# Fitting a minibinder to a Nudix hydrolase surface

How does a small helical protein grip a surface that mixes grease with charge? This site, on a Nudix hydrolase domain-containing protein from Cytophagales, sets aromatic and aliphatic side chains among arginines. Burying the former sheds water profitably, but burying the latter is costly without polar partners.

Target: MPSSNASVSDPLLQAYAGIARVRVCGLLVQDGTLLLTAHRGLLPRQLSFWSPPGGGWQFGETLQQCLAREFEEETGLAVTVGRFLHLHEFKGPGLQALELFFEVQPTQAGSTPRLGHDPEHGPEAQLLTELAFLTPRQLGQLLPTQVHPVLRDIISTDDVFIPQVRFQ

Starting binder, 72 residues: SEEIDEEIANEAYEFLEQMEENPFGFIILLDFKEEGKKAIKGMIEKVKKYMGNKELAEEVISELEELLEALN

Co-folded model of the target and the binder:
């Protein structure tokens, strides 16, 4: 709990940043690999990093609709949303979110994923830079700052199906 | 006071570390940019209003502005 000093309870900060958000992500396992996206680092010293496809839950859609929409936008794949797997809590100064992870499968077998793009930005401004199926061995060769916590320390793709709750 | 200045500076540096070096914090920042920008701007306002040590305040603000500019 923050100190009782006025600085940690500043109403101005609460008014602008006190809204919690929900993010939804899909875990697609195929042949011992996971379909993941890489995000470009924002600053020159930041490495790119890998995470499951997903995005922010918008008013007016269900969680399944959100995940299907975001997954298709990022990977080009239409997916069905399966079982719930993980809940991760994020809490930072002024930003809070829950991240929910579901198993997903392509609706059409043999579909080939392709990296999505934001039509408002050119190639150099795109946040997503790569889309790939990665093995747990390939993930283990990356720095911890390059891998979403849900993927850290997995030895097999079966490990992502062991439900976990990660509190902040 | 010195204690208040240290508290504000530590809060800002913890935020910067979470958003810049932690993929989870970074993705939250990218997916919710408007909230992220508001949080950064709020911290800048808090530093300007409450920190007594102006040299430290300028240093903290410079770091926060670097991240804010990277989101544009």
């Amino acid at each position: 709990m923050p100190s009782s000093n006025a600085s940690v309870s500043d109403p101005l900060l609460q008014a602008y940043a006190g809204i919690a958000r929900v993010r939804v992500c899909g875990l697609l396992v195929q042949d011992g690999t996971l379909l993941l996206t890489a995000h470009r680092g924002l600053l020159p010293r930041q490495l790119s990093f890998w995470s499951p496809p997903g995005g922010g839950w918008q008013f007016g859609e269900t969680l399944q609709q959100c995940l299907a929409r975001e997954f298709e936008e990022e990977t080009g794949l239409a997916v069905t949303v399966g079982r719930f797997l993980h809940l991760h809590e994020f809490k930072g100064p002024g930003l809070q979110a829950l991240e929910l992870f579901f198993e997903v499968q392509p609706t059409q077998a043999g579909s080939t994923p392709r990296l999505g793009h934001d039509p408002e930005h050119g190639p150099e401004a795109q946040l997503l830079t790569e889309l790939a199926f990665l093995t747990p061995r390939q993930l283990g060769q990356l720095l911890p700052t390059q891998v979403h916590p849900v993927l850290r320390d997995i030895i097999s793709t079966d490990d992502v199906f062991i439900p976990q709750v990660r509190f902040q | 006071s010195e204690e208040i200045d240290e508290e504000i500076a530590n809060e800002a540096y913890e935020f910067l570390e979470q958003m810049e070096e932690n993929p989870f914090g970074f993705i939250i920042l990218l997916d919710f940019k408007e909230e992220g920008k508001k949080a950064i701007k709020g911290m800048i306002e808090k530093v300007k209003k409450y920190m007594g040590n102006k040299e430290l305040a300028e240093e903290v603000i410079s770091e926060l502005e670097e991240l804010l500019e990277a989101l544009n």

Structures and outcomes here are all computed, with binding changes reflecting how a structure prediction model judges each interface. Each trial makes one edit to the incumbent, the best design so far, and is compared with it.

## Trial 1: F24V

Problem: Binder Phe24, in helix 2, rests on target His148 and Pro149. Does predicted binding get worse or better with F24V?

Solution: Better, most likely, and the edit stays. Valine keeps both contacts and adds target Phe90, while binder Gln18 gains a hydrogen bond to the target's Pro93 backbone. A compact side chain may let the helix seat more comfortably.

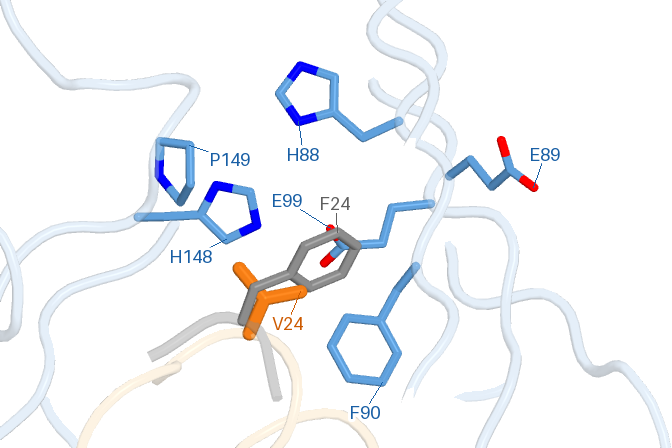
F24V near target Phe90, His148 and Pro149, with the old side chain gray, the new one orange and target residues blue. Only one of the repeated predictions is pictured each time, with dashes for its possible hydrogen bonds; the text goes by what most predictions agree on, which may be fewer bonds.

## Trial 2: F32L

Problem: Binder Phe32, in the loop after helix 2, touches target Arg21, Arg23 and Gly56. Estimate whether F32L improves, impairs or maintains binding.

Solution: It likely impairs binding, so Phe32 remains. Leucine reaches only Arg21. A flat ring probably suits arginine side chains and exposed glycine backbone better than a branched chain does.

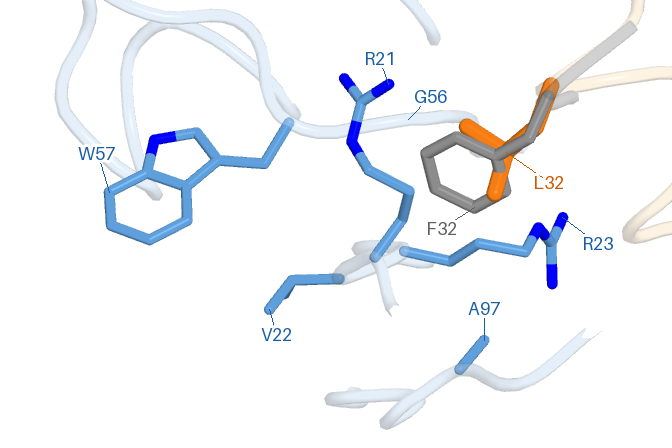
F32L beside target Arg21, Arg23 and Gly56.

## Trial 3: F26T

Problem: Binder Phe26, in helix 2, lies against target Arg40, Gly41, Leu42 and Gln46. Does F26T retain less predicted affinity than the incumbent?

Solution: No, it retains about the same, and the incumbent stands. Threonine touches target Leu42 and Phe49 and hydrogen-bonds to Gln46, perhaps offsetting the lost ring.

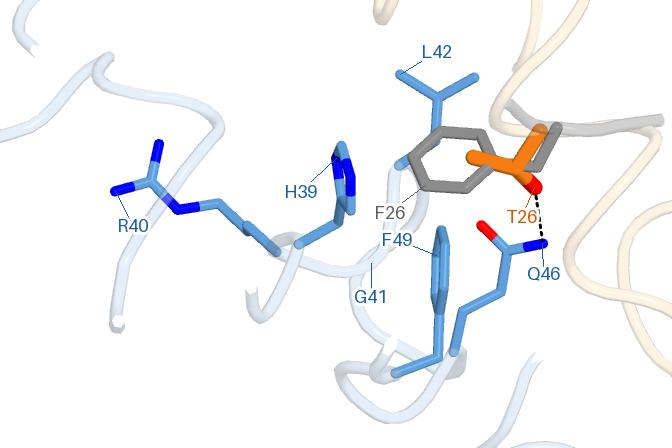
F26T among target Leu42, Gln46 and Phe49.

## Trial 4: I27L

Problem: Binder Ile27, in helix 2, meets target Arg23, His39 and Phe49. With I27L, is the binder predicted to become less sticky?

Solution: No, stickier, and leucine is carried forward. It has the same three partners, though binder Val24 now also reaches target Glu99. The contacts explain little; leucine's shape or greater preference for helices may help.

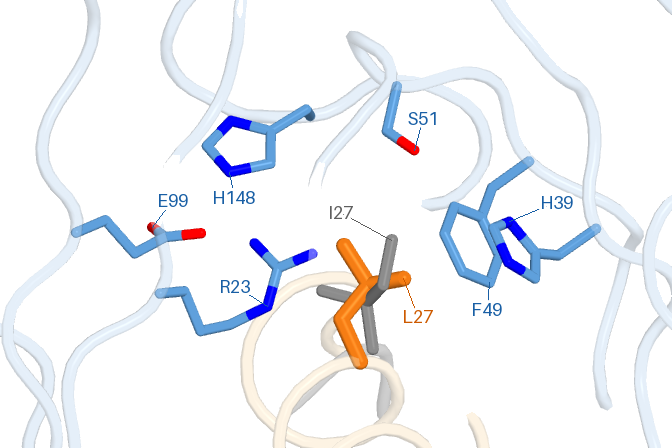
I27L beside target Arg23, His39 and Phe49.

## Trial 5: E35K

Problem: Binder Glu35, in helix 3, sits against target Arg21, its salt-bridge partner in the starting design. Is binding expected to get worse or better with E35K?

Solution: Far worse, most likely, so Glu35 stays. Lysine leaves Arg21 for target Ile19. The charge reversal plausibly turns attraction to the arginine into repulsion.

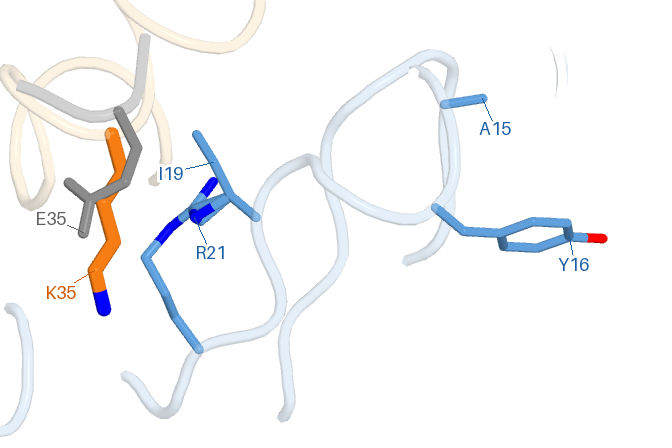
E35K near target Ile19 and Arg21.

## Trial 6: E20F

Problem: Binder Glu20, in helix 1, touches target Leu43. Should E20F improve, impair or maintain predicted binding?

Solution: It likely impairs binding and is dropped. The ring touches target Leu43, Arg45 and Gln46, yet the wider contact does not pay. Losing a negative charge near Arg45 may be the cost.

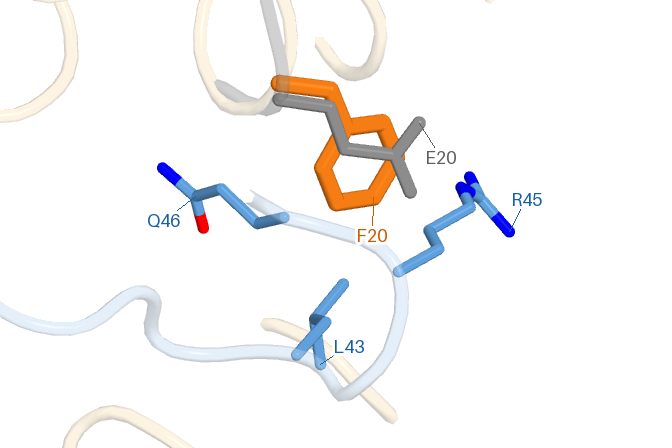
E20F against target Leu43, Arg45 and Gln46.

## Trial 7: L27M

Problem: Binder Leu27 nestles among target Arg23, His39 and Phe49. Does L27M hold less computed affinity than the incumbent?

Solution: Yes, less, so leucine remains. Methionine keeps His39 and Phe49 but loses Arg23, which both branched residues reach. Its slimmer, more flexible chain may fill this space less well.

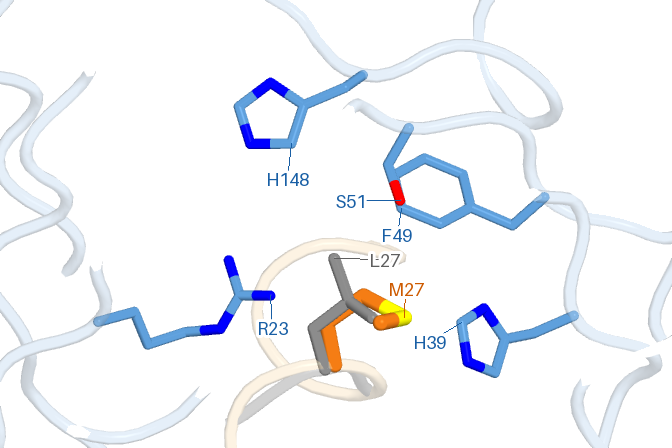
L27M near target Arg23, His39 and Phe49.

## Trial 8: Q18S

Problem: Binder Gln18, in helix 1, contacts target Phe90 and Gly92 and hydrogen-bonds to the Pro93 backbone. Is the binder modelled as less sticky with Q18S?

Solution: Yes, less sticky, and the edit is discarded. Serine merely touches Pro93. It seems too short to make the hydrogen bond or reach Phe90.

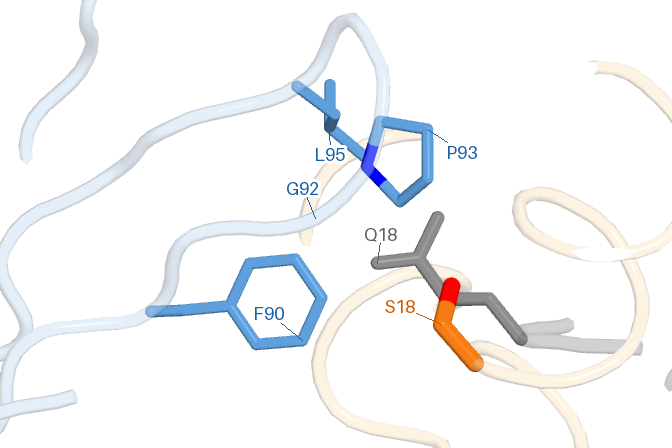
Q18S beside target Phe90, Gly92 and Pro93.

## Trial 9: M19L

Problem: Binder Met19, in helix 1, touches target Leu95, and its backbone hydrogen-bonds to target Gln46. Does predicted binding get worse or better with M19L?

Solution: Most likely neither, so the incumbent stands. The hydrogen bond survives, as a backbone interaction can. The Leu95 contact is lost, but binder Gln18 picks it up, possibly compensating.

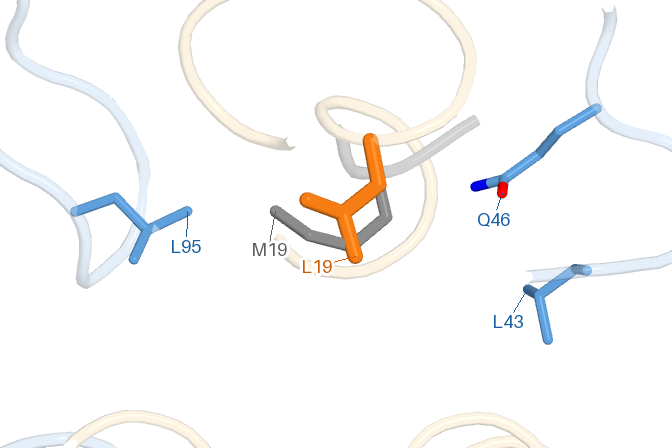
M19L near target Gln46 and Leu95.

## Trial 10: F32I

Problem: In the incumbent, binder Phe32 covers target Arg21 and Gly56. Estimate whether F32I improves, impairs or maintains binding.

Solution: It likely impairs binding severely, and Phe32 is kept. Isoleucine touches target Ile19 and Arg21 but, like leucine, misses Gly56. Together the two edits suggest that hydrophobicity cannot replace the ring's shape and reach.

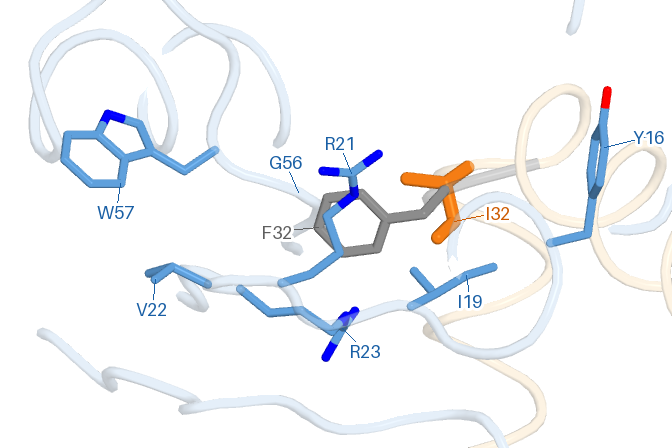
F32I near target Ile19, Arg21 and Gly56.

## Trial 11: P23R

Problem: Binder Pro23, at the start of helix 2, tucks against target Phe49 and Thr145. Does P23R retain less predicted affinity?

Solution: Yes, it retains less, so proline stays. Arginine keeps Phe49 and hydrogen-bonds to the target's Leu47 backbone, but loses Thr145. The new bond apparently cannot make up for proline's compact fit and rigidity.

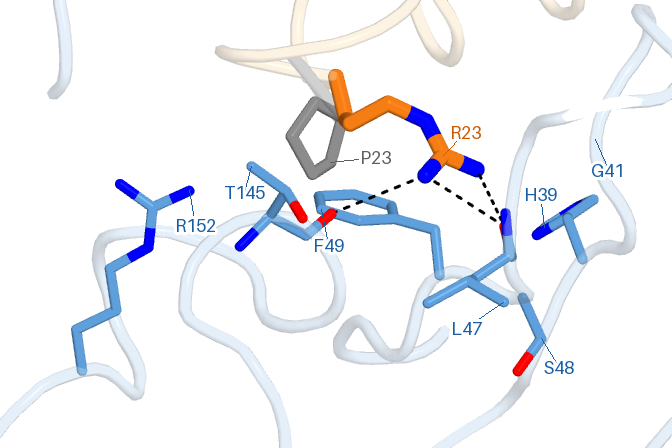
P23R beside target Leu47, Phe49 and Thr145.

## Trial 12: E21R

Problem: Binder Glu21, in helix 1, only grazes target Thr145. With E21R, does the binder become less sticky in the prediction?

Solution: No, it becomes stickier, and Arg21 joins the incumbent. It too just brushes Thr145, so its own contacts do not explain the gain. The effect may be indirect: binder Leu30 now meets target Leu42, and the backbone hydrogen bond to target Gln46 passes from binder Met19 to Glu20.

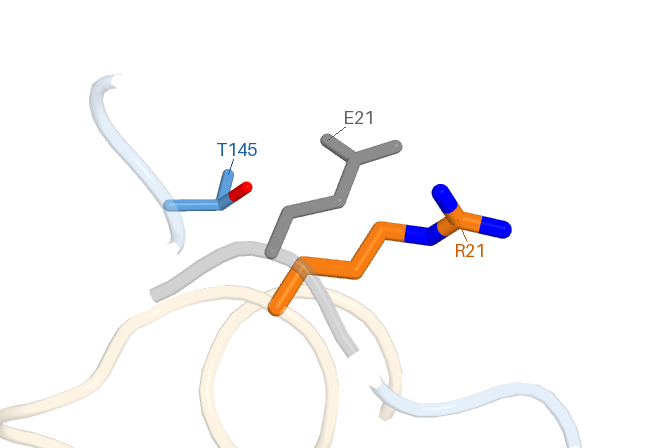
E21R near target Thr145.

## Trial 13: P23W

Problem: Binder Pro23 still sits on target Phe49 and Thr145. Is binding expected to get worse or better with P23W?

Solution: Far worse, most likely, and the edit is rejected. Tryptophan spreads across target His39, Arg40, Gly41, Gln46, Ser48 and Phe49, but the binder shifts and its Glu20 loses a salt bridge to target Arg45. As with arginine, the side chain seems too large for proline's niche.

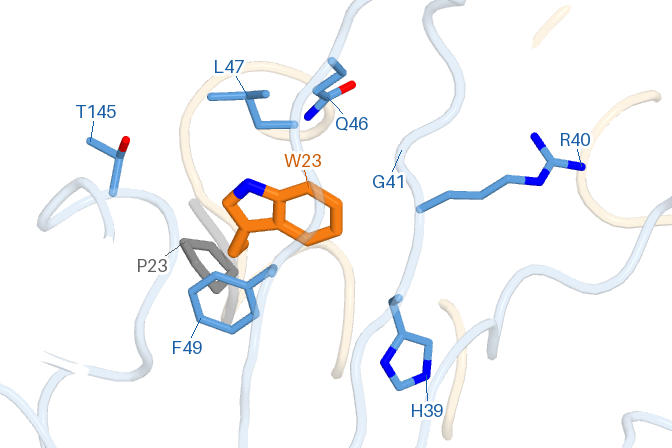
P23W among target His39, Gln46, Phe49 and Thr145.

## Trial 14: E20K

Problem: Binder Glu20 now pairs with target Arg45, touches Gln46 and hydrogen-bonds to it through the backbone. Should E20K improve, impair or maintain predicted binding?

Solution: It likely impairs binding badly, so Glu20 remains. Lysine scarcely reaches target Leu42, and the binder moves, pulling its Val24 off target Phe90 and Glu99. Repulsion from Arg45 is a plausible cause.

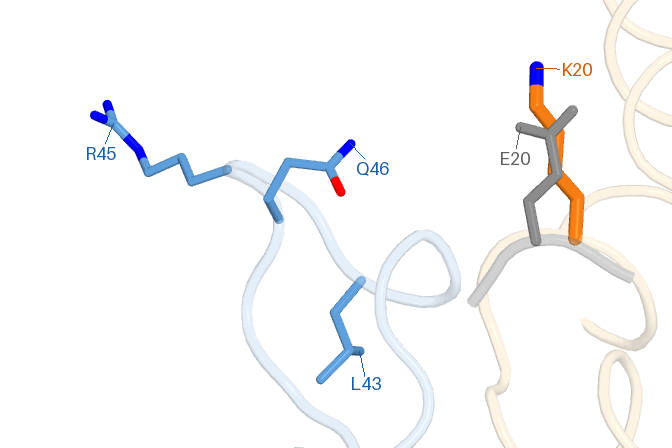
E20K near target Leu43, Arg45 and Gln46.

## Trial 15: M19V

Problem: Binder Met19 now leans on target Phe90 and Leu95. Does M19V retain less computed affinity than the incumbent?

Solution: No, it holds more, and valine is adopted. It makes only glancing contact with target Gln46 and Leu95, while binder Phe15 regains Leu95. Since leucine was neutral in an earlier incumbent, valine's smaller size may be what helps its neighbors settle.

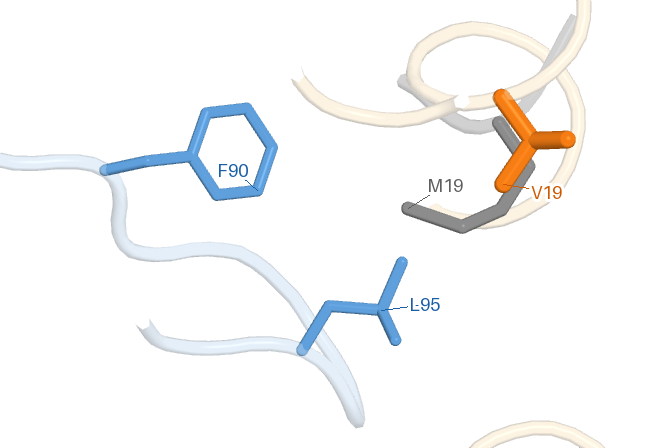
M19V near target Phe90 and Leu95.

## Trial 16: K46F

Problem: Binder Lys46, in helix 3, touches target Leu13. Is the binder predicted to become less sticky with K46F?

Solution: Yes, less sticky, so lysine stays. The ring contacts target Ser7, Val8 and Pro11 instead, while binder Ala39 loses target Gly94 and binder Tyr50 loses target Leu12. Its bulk may disturb how helix 3 lies against the target.

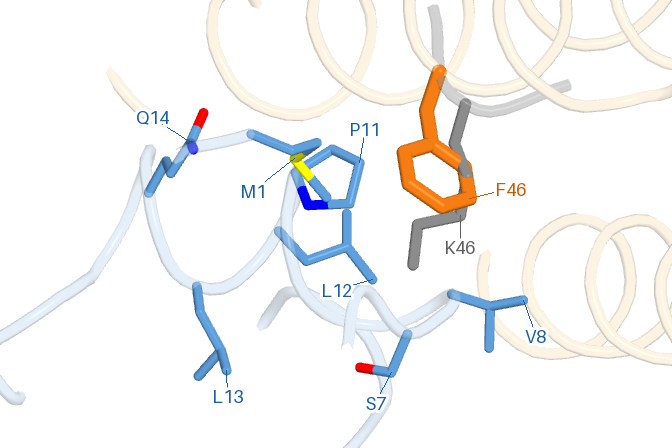
K46F near target Ser7, Val8, Pro11 and Leu13.

## Trial 17: E20M

Problem: Binder Glu20 forms a salt bridge with target Arg45 and rests against Gln46. Does predicted binding get worse or better with E20M?

Solution: Far worse, most likely, and Glu20 is kept. Methionine touches target Leu43 and makes a backbone hydrogen bond to Gln46, but has no charge to offer Arg45. Aromatic, positive and aliphatic replacements all fall short, pointing to the carboxylate as what matters.

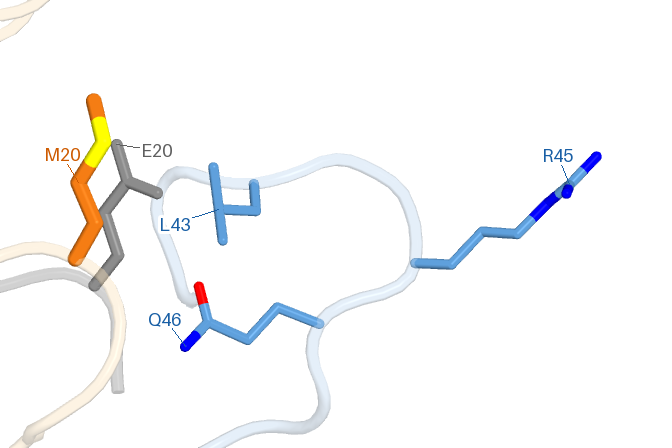
E20M beside target Leu43, Arg45 and Gln46.

## The final design

The best design carries M19V+E21R+F24V+I27L. It is predicted to bind far better than the starting design, with a confidently modelled interface.

Final binder: SEEIDEEIANEAYEFLEQVERNPVGFLILLDFKEEGKKAIKGMIEKVKKYMGNKELAEEVISELEELLEALN

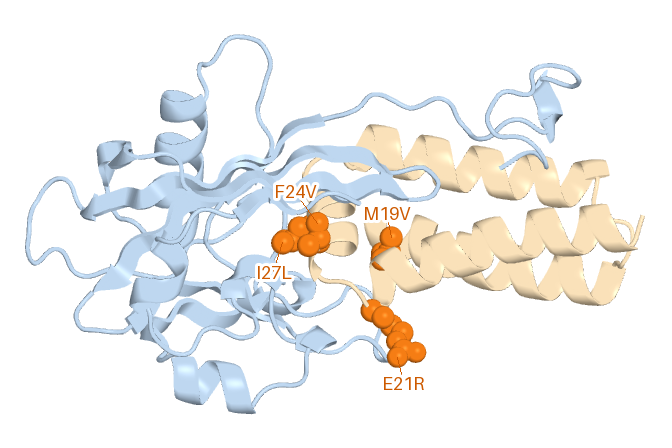
The final complex, with the target pale blue, the binder pale orange and side chains that differ from the start as orange spheres.

## What this target wants

The predictions favor compact nonpolar side chains along binder helix 2: Pro23 against target Phe49 and Thr145, Val24 against target Phe90, His148 and Pro149, and Leu27 against target Arg23, His39 and Phe49. Just beyond, binder position 32 does best with an aromatic ring over target Arg21 and Gly56.

They also favor acids facing the target's arginines, with binder Glu20 at Arg45 and binder Glu35 at Arg21. Binder Asp31 pairs with target Arg23 and binder Ile28 lies on target Phe90, Leu95 and Ala97, though neither is tested by an edit.

Elsewhere on the binder, the predictions prefer glutamine's reach at 18, valine at 19 and, for unclear reasons, arginine at 21, while position 26 tolerates threonine. They disfavor removing the charge at 20, reversing it at 20 or 35, swapping the ring at 32 for a branched chain, and adding bulk at 23 or 46. On this surface, fit and charge pairing appear to matter more than touching additional residues.